Side-chain choices in a minibinder for a DUF3024 protein

The target is a DUF3024 domain-containing protein from Paenibacillaceae.

Target sequence: MDDFTKKRIKKIMDKYTENAVPEHVKNQIKISYKIRGKHVTLIEERQGYKSDQWVQMPVAQFRLDKKEWKIYWQDSKGKWHFIDDIEPKEDFETQLKIVDEGHNGLFWG

Starting binder sequence: PELSEEDYPDSPIAQAFIRMLKKRLYKLKKLGGMSEKEVAIEIIAAGKYRDRYLRKAKGEDKEKIREVFQIYVEILKENIQ

Folding the sequences together gives this model.
């Protein structure tokens, strides 16, 4: 992923994750992201049963294929699956909104 | 208490919320049980998603979303180790 695109994604995801939970619970629950190559992973984190350890629960993964963003979901065994009924699109914010809205209960679970 | 999509046959949005909550419950149980602290955190987190569903729900579906969430909270409390 080129540096211009990466900076744009960082700006979008920084804003989204900062506003995702109320301030008073941010020490227990947070929404974060990771960028690795052409992959952007949206993550729900919560304070774990053992103190000082955050438990990461991946929500969705956006994969840039050529100029289009594909959306993947993670099954119970940790494998990522492409979502056939969500069309790839160039606009990342469009794809983020689909995931934010939950897509019939597929995400955030 | 049990979460079942079959209890809400005419409410796709309630069924979607149930699907999401069942996945969350499965993951929490897989992490080695649920303390009082973990259940309190999950009630807060799931409550945020309940509010998203309530904003989308119309008419009678709002009450179904509230009922589903109440059942989920009861299940969580029963699983406190």
């Amino acid at each position: 992923m080129d540096d211009f695109t990466k900076k744009r994604i960082k700006k979008i995801m920084d804003k989204y994750t900062e506003n995702a939970v109320p301030e008073h619970v941010k020490n227990q629950i947070k929404i974060s992201y990771k960028i690795r190559g052409k992959h952007v992973t949206l993550i729900e984190e919560r304070q774990g049963y053992k103190s000082d350890q955050w438990v990461q629960m991946p929500v969705a993964q956006f994969r840039l294929d050529k100029k289009e963003w594909k959306i993947y979901w993670q099954d119970s065994k940790g494998k990522w699956h492409f979502i056939d009924d969500i069309e790839p699109k160039e606009d990342f914010e469009t794809q983020l909104k689909i995931v934010d809205e939950g897509h019939n209960g597929l995400f955030w679970g | 208490p049990e979460l079942s999509e079959e209890d809400y046959p005419d409410s796709p949005i309630a069924q979607a919320f149930i699907r999401m909550l069942k996945k969350r419950l499965y993951k929490l149980k897989k992490l080695g049980g649920m303390s009082e602290k973990e259940v309190a955190i999950e009630i807060i987190a799931a409550g945020k998603y309940r509010d998203r569903y309530l904003r989308k729900a119309k008419g009678e579906d709002k009450e179904k979303i509230r009922e589903v969430f109440q059942i989920y909270v009861e299940i969580l409390k029963e699983n406190i180790q």

All structures and binding effects described here are computed, not measured.

What happens when the starting binder, our first reference, receives M20Q/E42D? Its M20, in the first helix, rests against target G105 and W108, while E42, in the second, forms a salt bridge with target R46. The variant is predicted to bind far worse, and no reliable bound structure emerges. Glutamine may be too polar beside tryptophan, or aspartate too short for the bridge, but the two effects cannot be separated.

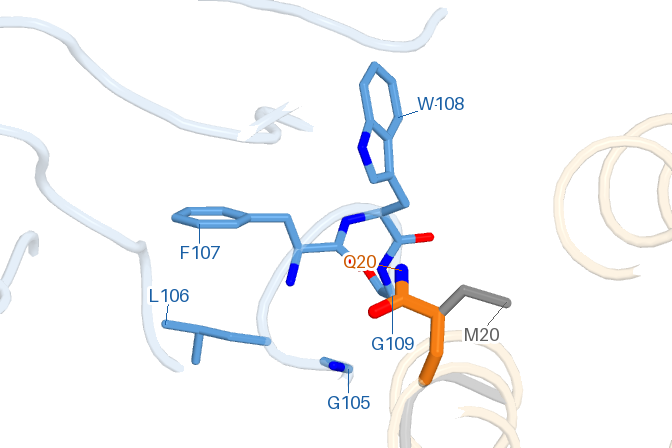
M20Q on the reference pose near target G105 and W108, with the old side chain gray, the new one orange and target residues blue. Throughout, dashed lines are the polar contacts of just the one model drawn; the description keeps to bonds found in a majority of the models.

How does R24V/E38H compare? Binder R24 pairs with target E44, hydrogen-bonds to the W108 backbone and touches G109, though it lies near the like-charged R46. Binder E38 has backbone-mediated hydrogen bonds with target R46 and Y49. Predicted binding is much worse, with no dependable placement. Valine has neither arginine's reach nor its charge, a plausible cause, although histidine may contribute.

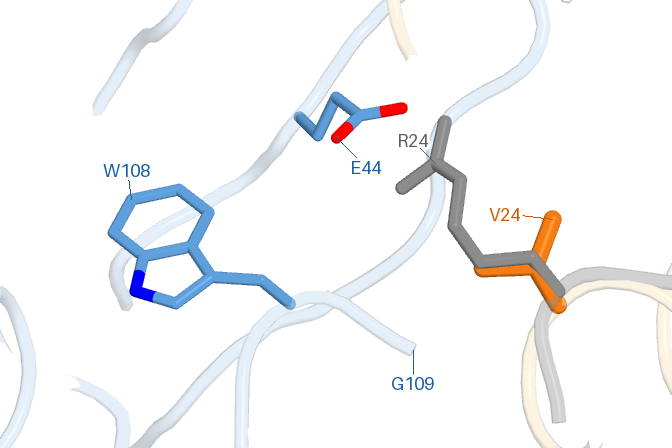
R24V on the reference pose, beside target E44, W108 and G109.

What would you expect from L28F/E42K/K56Y? Binder L28 only grazes target R46, the partner of binder E42, and K56 hydrogen-bonds to the backbone of target E101. This variant is also predicted to bind far worse, and its position is uncertain. Lysine at 42 would turn attraction to R46 into repulsion, making it the likeliest suspect.

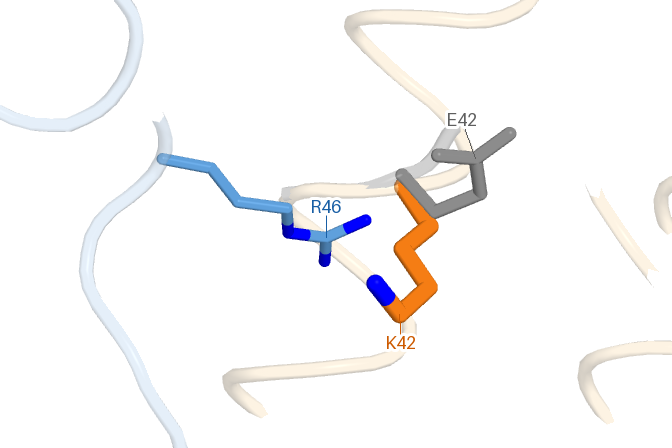
E42K overlaid on the reference pose, with target R46.

And R19E/L28V? In the binder's first helix, R19 donates a hydrogen bond to the backbone of target N104, while L28 sits at the edge of target R46. The pair is predicted to bind much worse, leaving no trustworthy complex to inspect. A charged glutamate cannot donate that bond, which may be part of the reason.

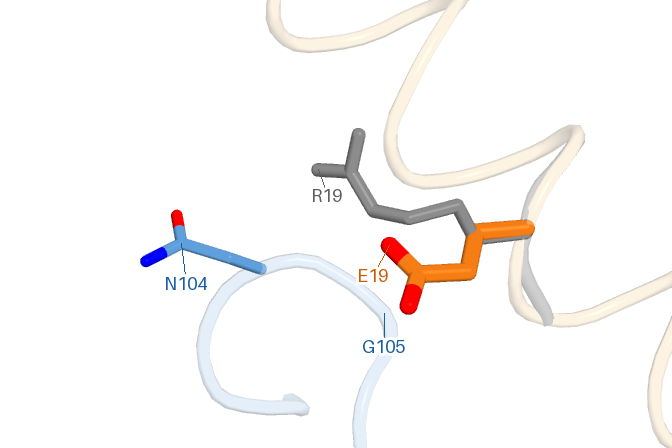
R19E on the reference pose, near target N104 and G105.

What does Y49Q/R52K do in the second helix? Binder Y49 hydrogen-bonds to target E44 and lies against both E44 and W108, while R52 forms a salt bridge with target D100. The variant is predicted to bind far better and becomes the reference. Q49 keeps the W108 contact and leaves E44. K52 keeps the bridge, and also presses against D100 and bonds to its backbone. Elsewhere, binder M20 reaches target G109, and binder K23 loses its bond to target L106. Perhaps removing the ring relieves crowding, or lysine fits D100 more closely; neither mutation is tested alone.

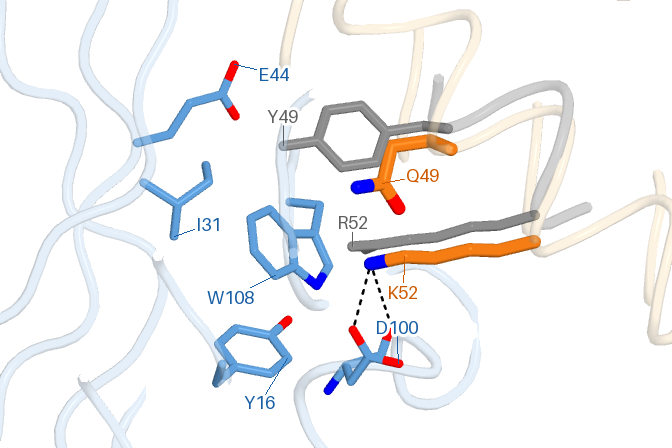
Y49Q and R52K among target E44, D100 and W108.

Where does M20L/A45L take this reference? Binder M20 touches target G105, W108 and G109, and the small A45 just brushes target I29 and E44. Binding is predicted to be far worse. L20 loses G109, although L45 meets I29 and binder Y53 gains a hydrogen bond to the target G105 backbone. These contacts hardly explain so large a drop, though branched leucines may fit poorly in tight spaces.

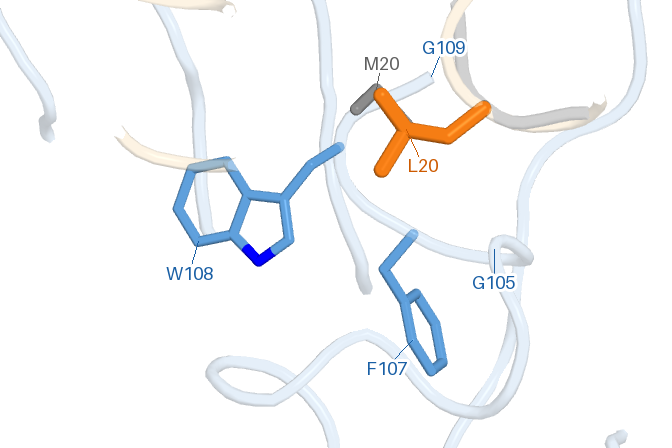
M20L with target G105, F107, W108 and G109.

What about L28F/I41T? Binder L28 is marginal to target R46, whereas I41 nestles against target Q28, I29 and R46. The variant is predicted to bind much worse and cannot be placed with confidence. The smaller, polar threonine probably covers that patch less well, though the added bulk of phenylalanine could also matter.

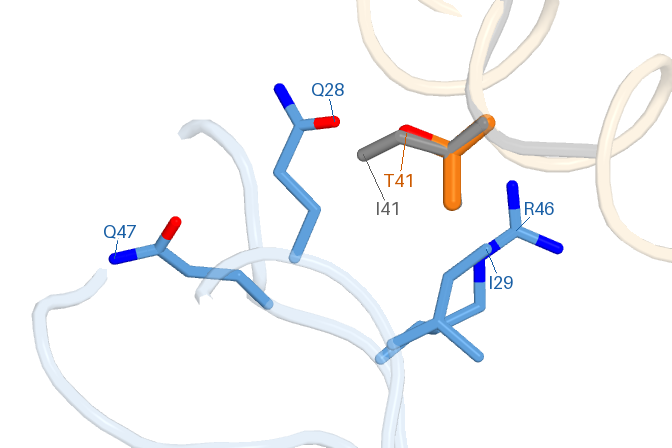
I41T on the reference pose, facing target Q28, I29 and R46.

How does R24V fare as part of R24V/E38Q? Binder R24 still engages target E44, W108 and G109, and E38 now simply leans on target Y49. The prediction is again for far worse binding. The binder adopts a different pose, with V24 against target S76 and Q38 lacking a stable partner. Both R24V variants suggest that arginine anchors the pose, but both also alter position 38.

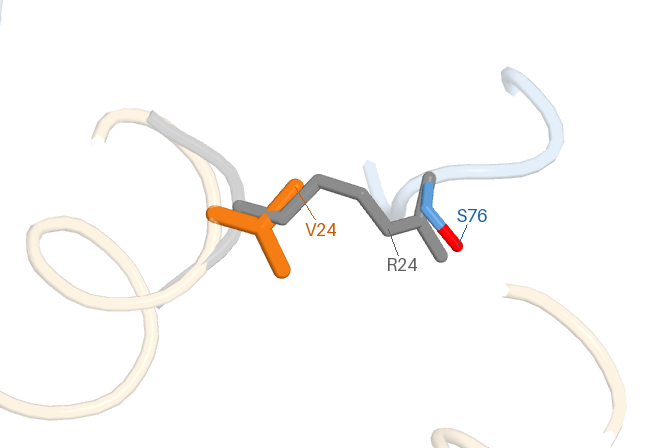
R24V near target S76, with the reference binder laid onto the variant's pose.

What follows from M20N/G32M/E38D? Binder M20 covers target G105, W108 and G109, loop residue G32 has no lasting contact, and E38 touches target Y49. This combination is predicted to bind far worse, with no convincing docked arrangement. Short, polar asparagine seems a poor substitute for methionine's long, flexible chain, though the loop might also miss its glycine.

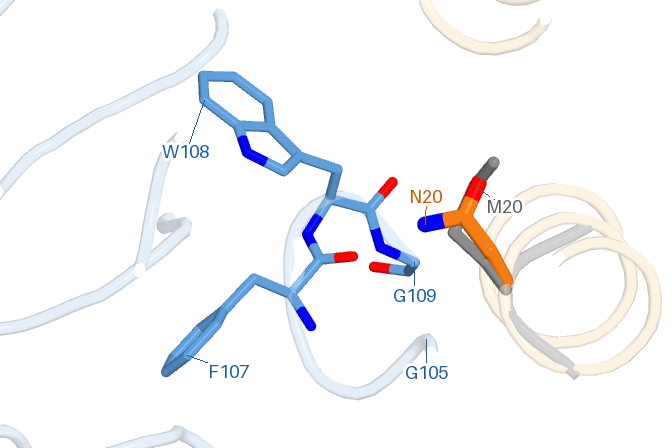
M20N on the reference pose, by target G105, W108 and G109.

How would you rank R24Y/E38N/I41Q? It replaces the binder's partners for target E44 and W108, for Y49, and for the patch around I29. Much worse binding is predicted, and the pose is unresolved. Tyrosine is large but cannot form the salt bridge, and glutamine puts an amide on a partly nonpolar surface; either could be responsible.

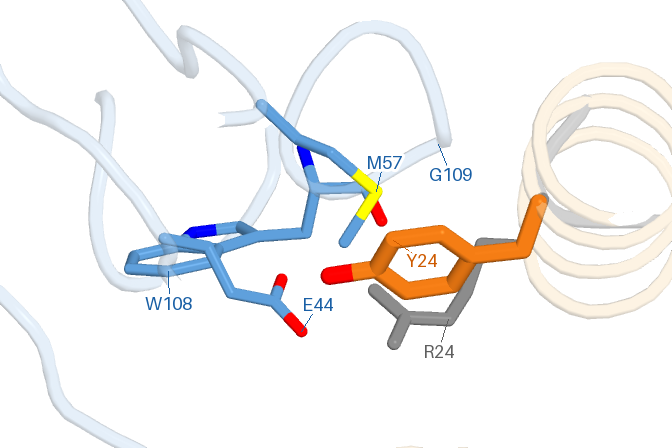
R24Y on the reference pose, with target E44, M57, W108 and G109.

What is the effect of G33L/E38D/K56R? Binder G33, in the loop, has no regular partner, E38 lies against target Y49, and K56 bonds to the target E101 backbone. The variant is predicted to bind better, so all three mutations pass into the reference. L33 reaches target R46 and V55, D38 only skims the stretch from R46 to Y49, and R56 adds packing to the E101 bond. Binder K27 now meets target M57 and K30 bonds to the target S76 backbone, while K27's packing against target G109 and binder L31's against V55 lapse. Extra surface buried by leucine and arginine may explain the gain.

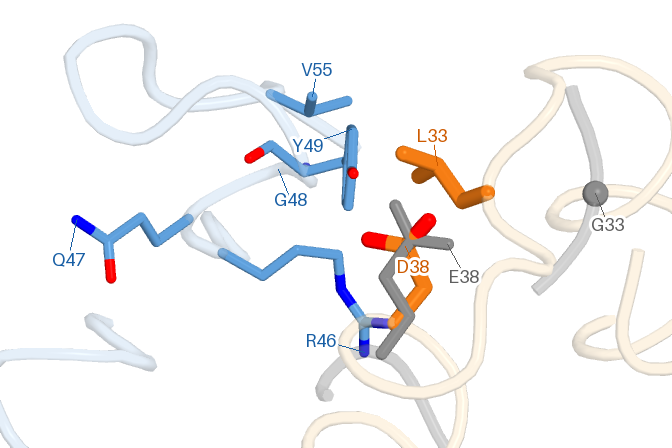
G33L and E38D alongside target R46, Y49 and V55.

What if two binder lysines change, as in K30Y/K48I? K30 holds that bond to target S76, and K48 rests on target P22. Predicted binding is better, and this variant becomes the reference. Y30 makes no persistent contact, but I48 touches both V21 and P22 of the target. Valine and proline offer a nonpolar surface that should suit isoleucine, making K48I the likelier contributor, though it is not isolated.

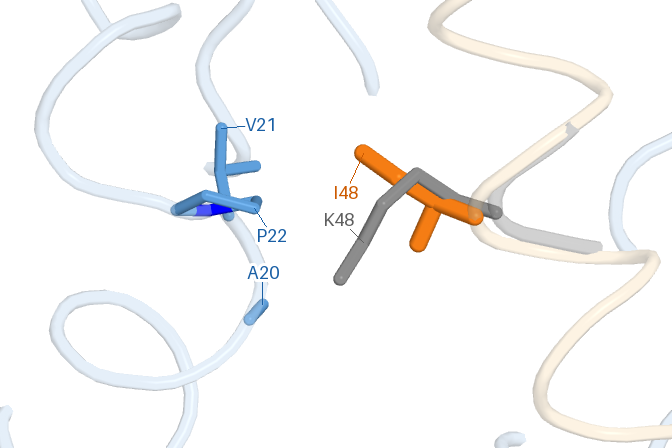
K48I next to target A20, V21 and P22.

How does R19P/I48Q turn out? Binder R19 bonds to the target N104 backbone, and I48 covers target V21 and P22. The variant is predicted to bind worse. P19 has no consistent partner and Q48 scarcely reaches its patch. Binder I41 also loses target I29, and K52 its packing against target D100, although M20 gains contact with target G109. Proline cannot donate the bond and may distort the helix, while glutamine probably matches the nonpolar patch less well.

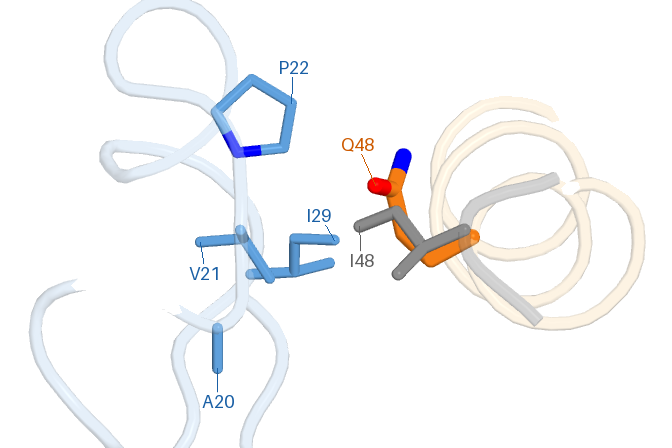
I48Q with target A20, V21, P22 and I29.

What comes of R24G/K27Q/L28E, all in the binder's first helix? R24 links target E44, W108 and G109, K27 touches target M57 and bonds to the G109 backbone, and L28 grazes target R46. The result is far worse predicted binding. The binder sits in another pose, where none of the new residues keeps hold of the target. Losing the arginine is a likely cause, perhaps compounded by glycine loosening the helix.

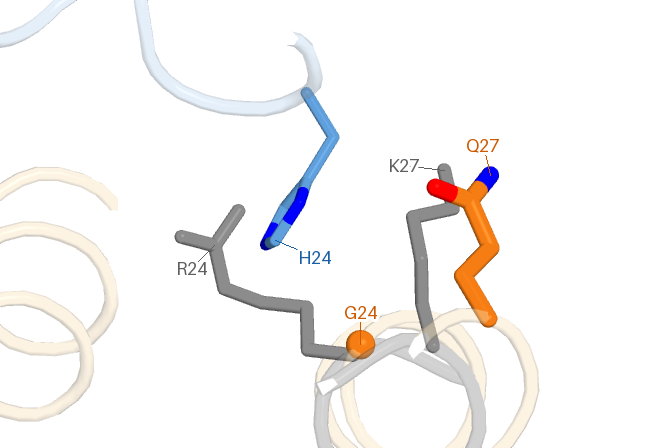
R24G and K27Q with target H24, the reference binder overlaid on the variant's pose.

What about K27E/L31I, toward the end of that helix? Both binder residues touch target M57, and K27 also has its bond to target G109. The variant is predicted to bind about equally well, and the reference stays. E27 only brushes M57 and I31 only brushes target V55, while binder L33 picks up contact with target R46. The original contacts may be dispensable, or the loop may compensate for them.

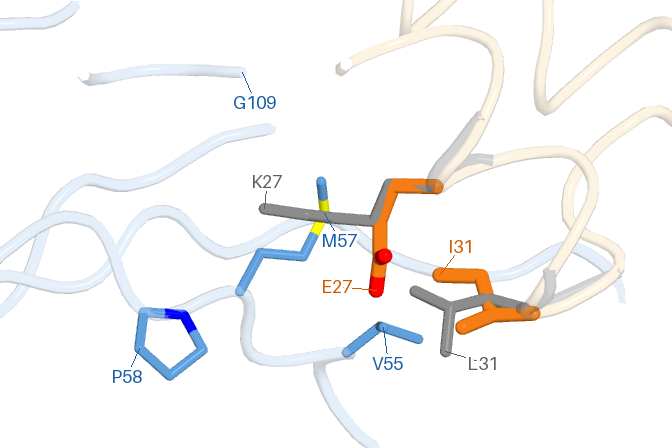
K27E and L31I near target V55, M57, P58 and G109.

Where would you place G32D/I48M? Binder G32 has no settled contact, and I48 lies on target V21 and P22. Predicted binding is essentially unchanged, so neither mutation is kept. D32 remains free of the target, and M48 retains V21 but not P22. Methionine presumably preserves enough nonpolar character for this patch.

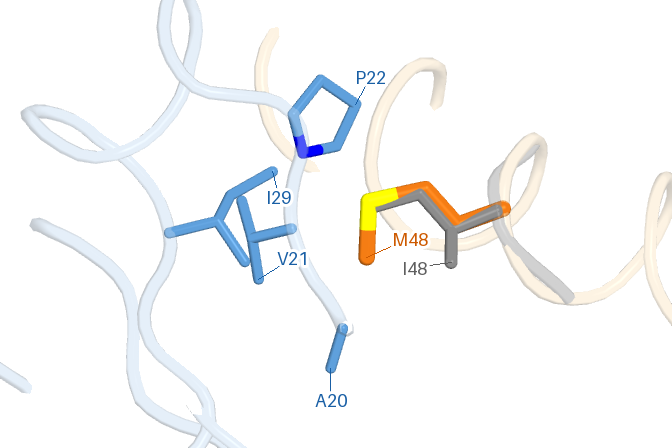
I48M beside target A20, V21, P22 and I29.

What does K37R/E42K/R56H bring? Binder K37 leans on target Y49, E42 bridges to target R46 while lying near the like-charged E44, and R56 holds target E101. This variant is predicted to bind far worse. The pose shifts: R37 hydrogen-bonds to target Q47, K42 sits close to the positive R46, H56 disengages, and packing on target M57 and V55 is lost. Every replacement of E42 accompanies a large drop, suggesting that both its charge and its length matter, though it never changes alone.

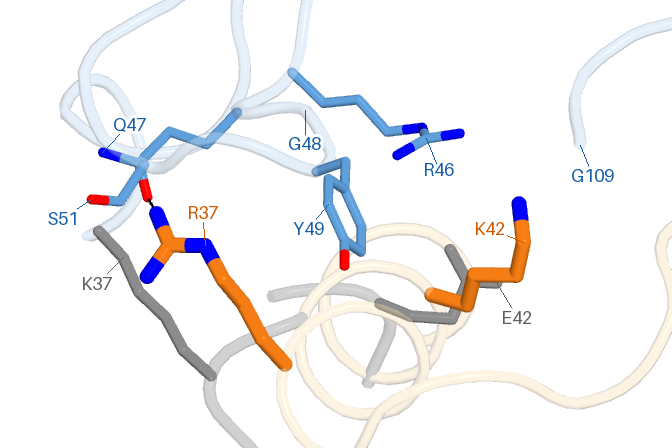
K37R and E42K with target R46, Q47 and Y49.

The best design overall carries K30Y/G33L/E38D/K48I/Y49Q/R52K/K56R and is predicted to bind far better than the start, with a confidently modelled interface.

Its sequence: PELSEEDYPDSPIAQAFIRMLKKRLYKLKYLGLMSEKDVAIEIIAAGIQRDKYLRRAKGEDKEKIREVFQIYVEILKENIQ

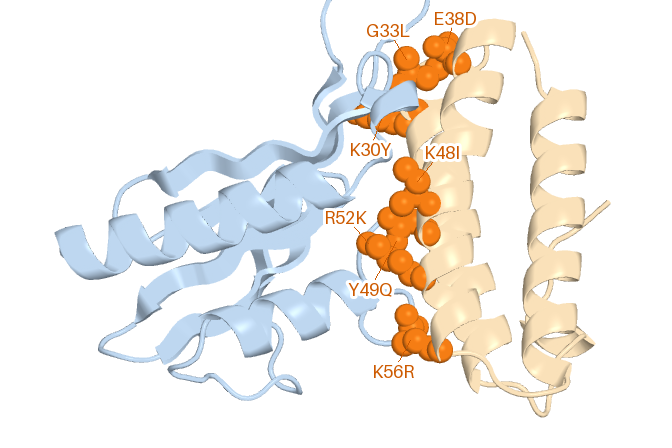
The whole final complex, with the target pale blue, the binder pale orange and side chains that differ from the start as orange spheres.

So what does this target want from a binder? Since the mutations come in groups, preferences at single positions are inferences. The predictions favor a binder with flexible methionine at 20 against target G105 and W108, arginine at 24 for target E44 and the W108 backbone, and glutamate at 42 for target R46. They also favor nonpolar side chains at binder 41, 48 and 33, covering target I29, V21 with P22, and V55 respectively. Glutamine at 49 together with lysine at 52 suits target W108 and D100, and arginines at 19 and 56 supply hydrogen bonds to the target backbone at N104 and E101.

Binder positions 27, 31 and 32 appear more forgiving. The predictions argue against replacing M20 or R24, shortening E42 or reversing its charge, putting threonine or glutamine in place of the isoleucines at the nonpolar patches, and introducing glutamate or proline at 19.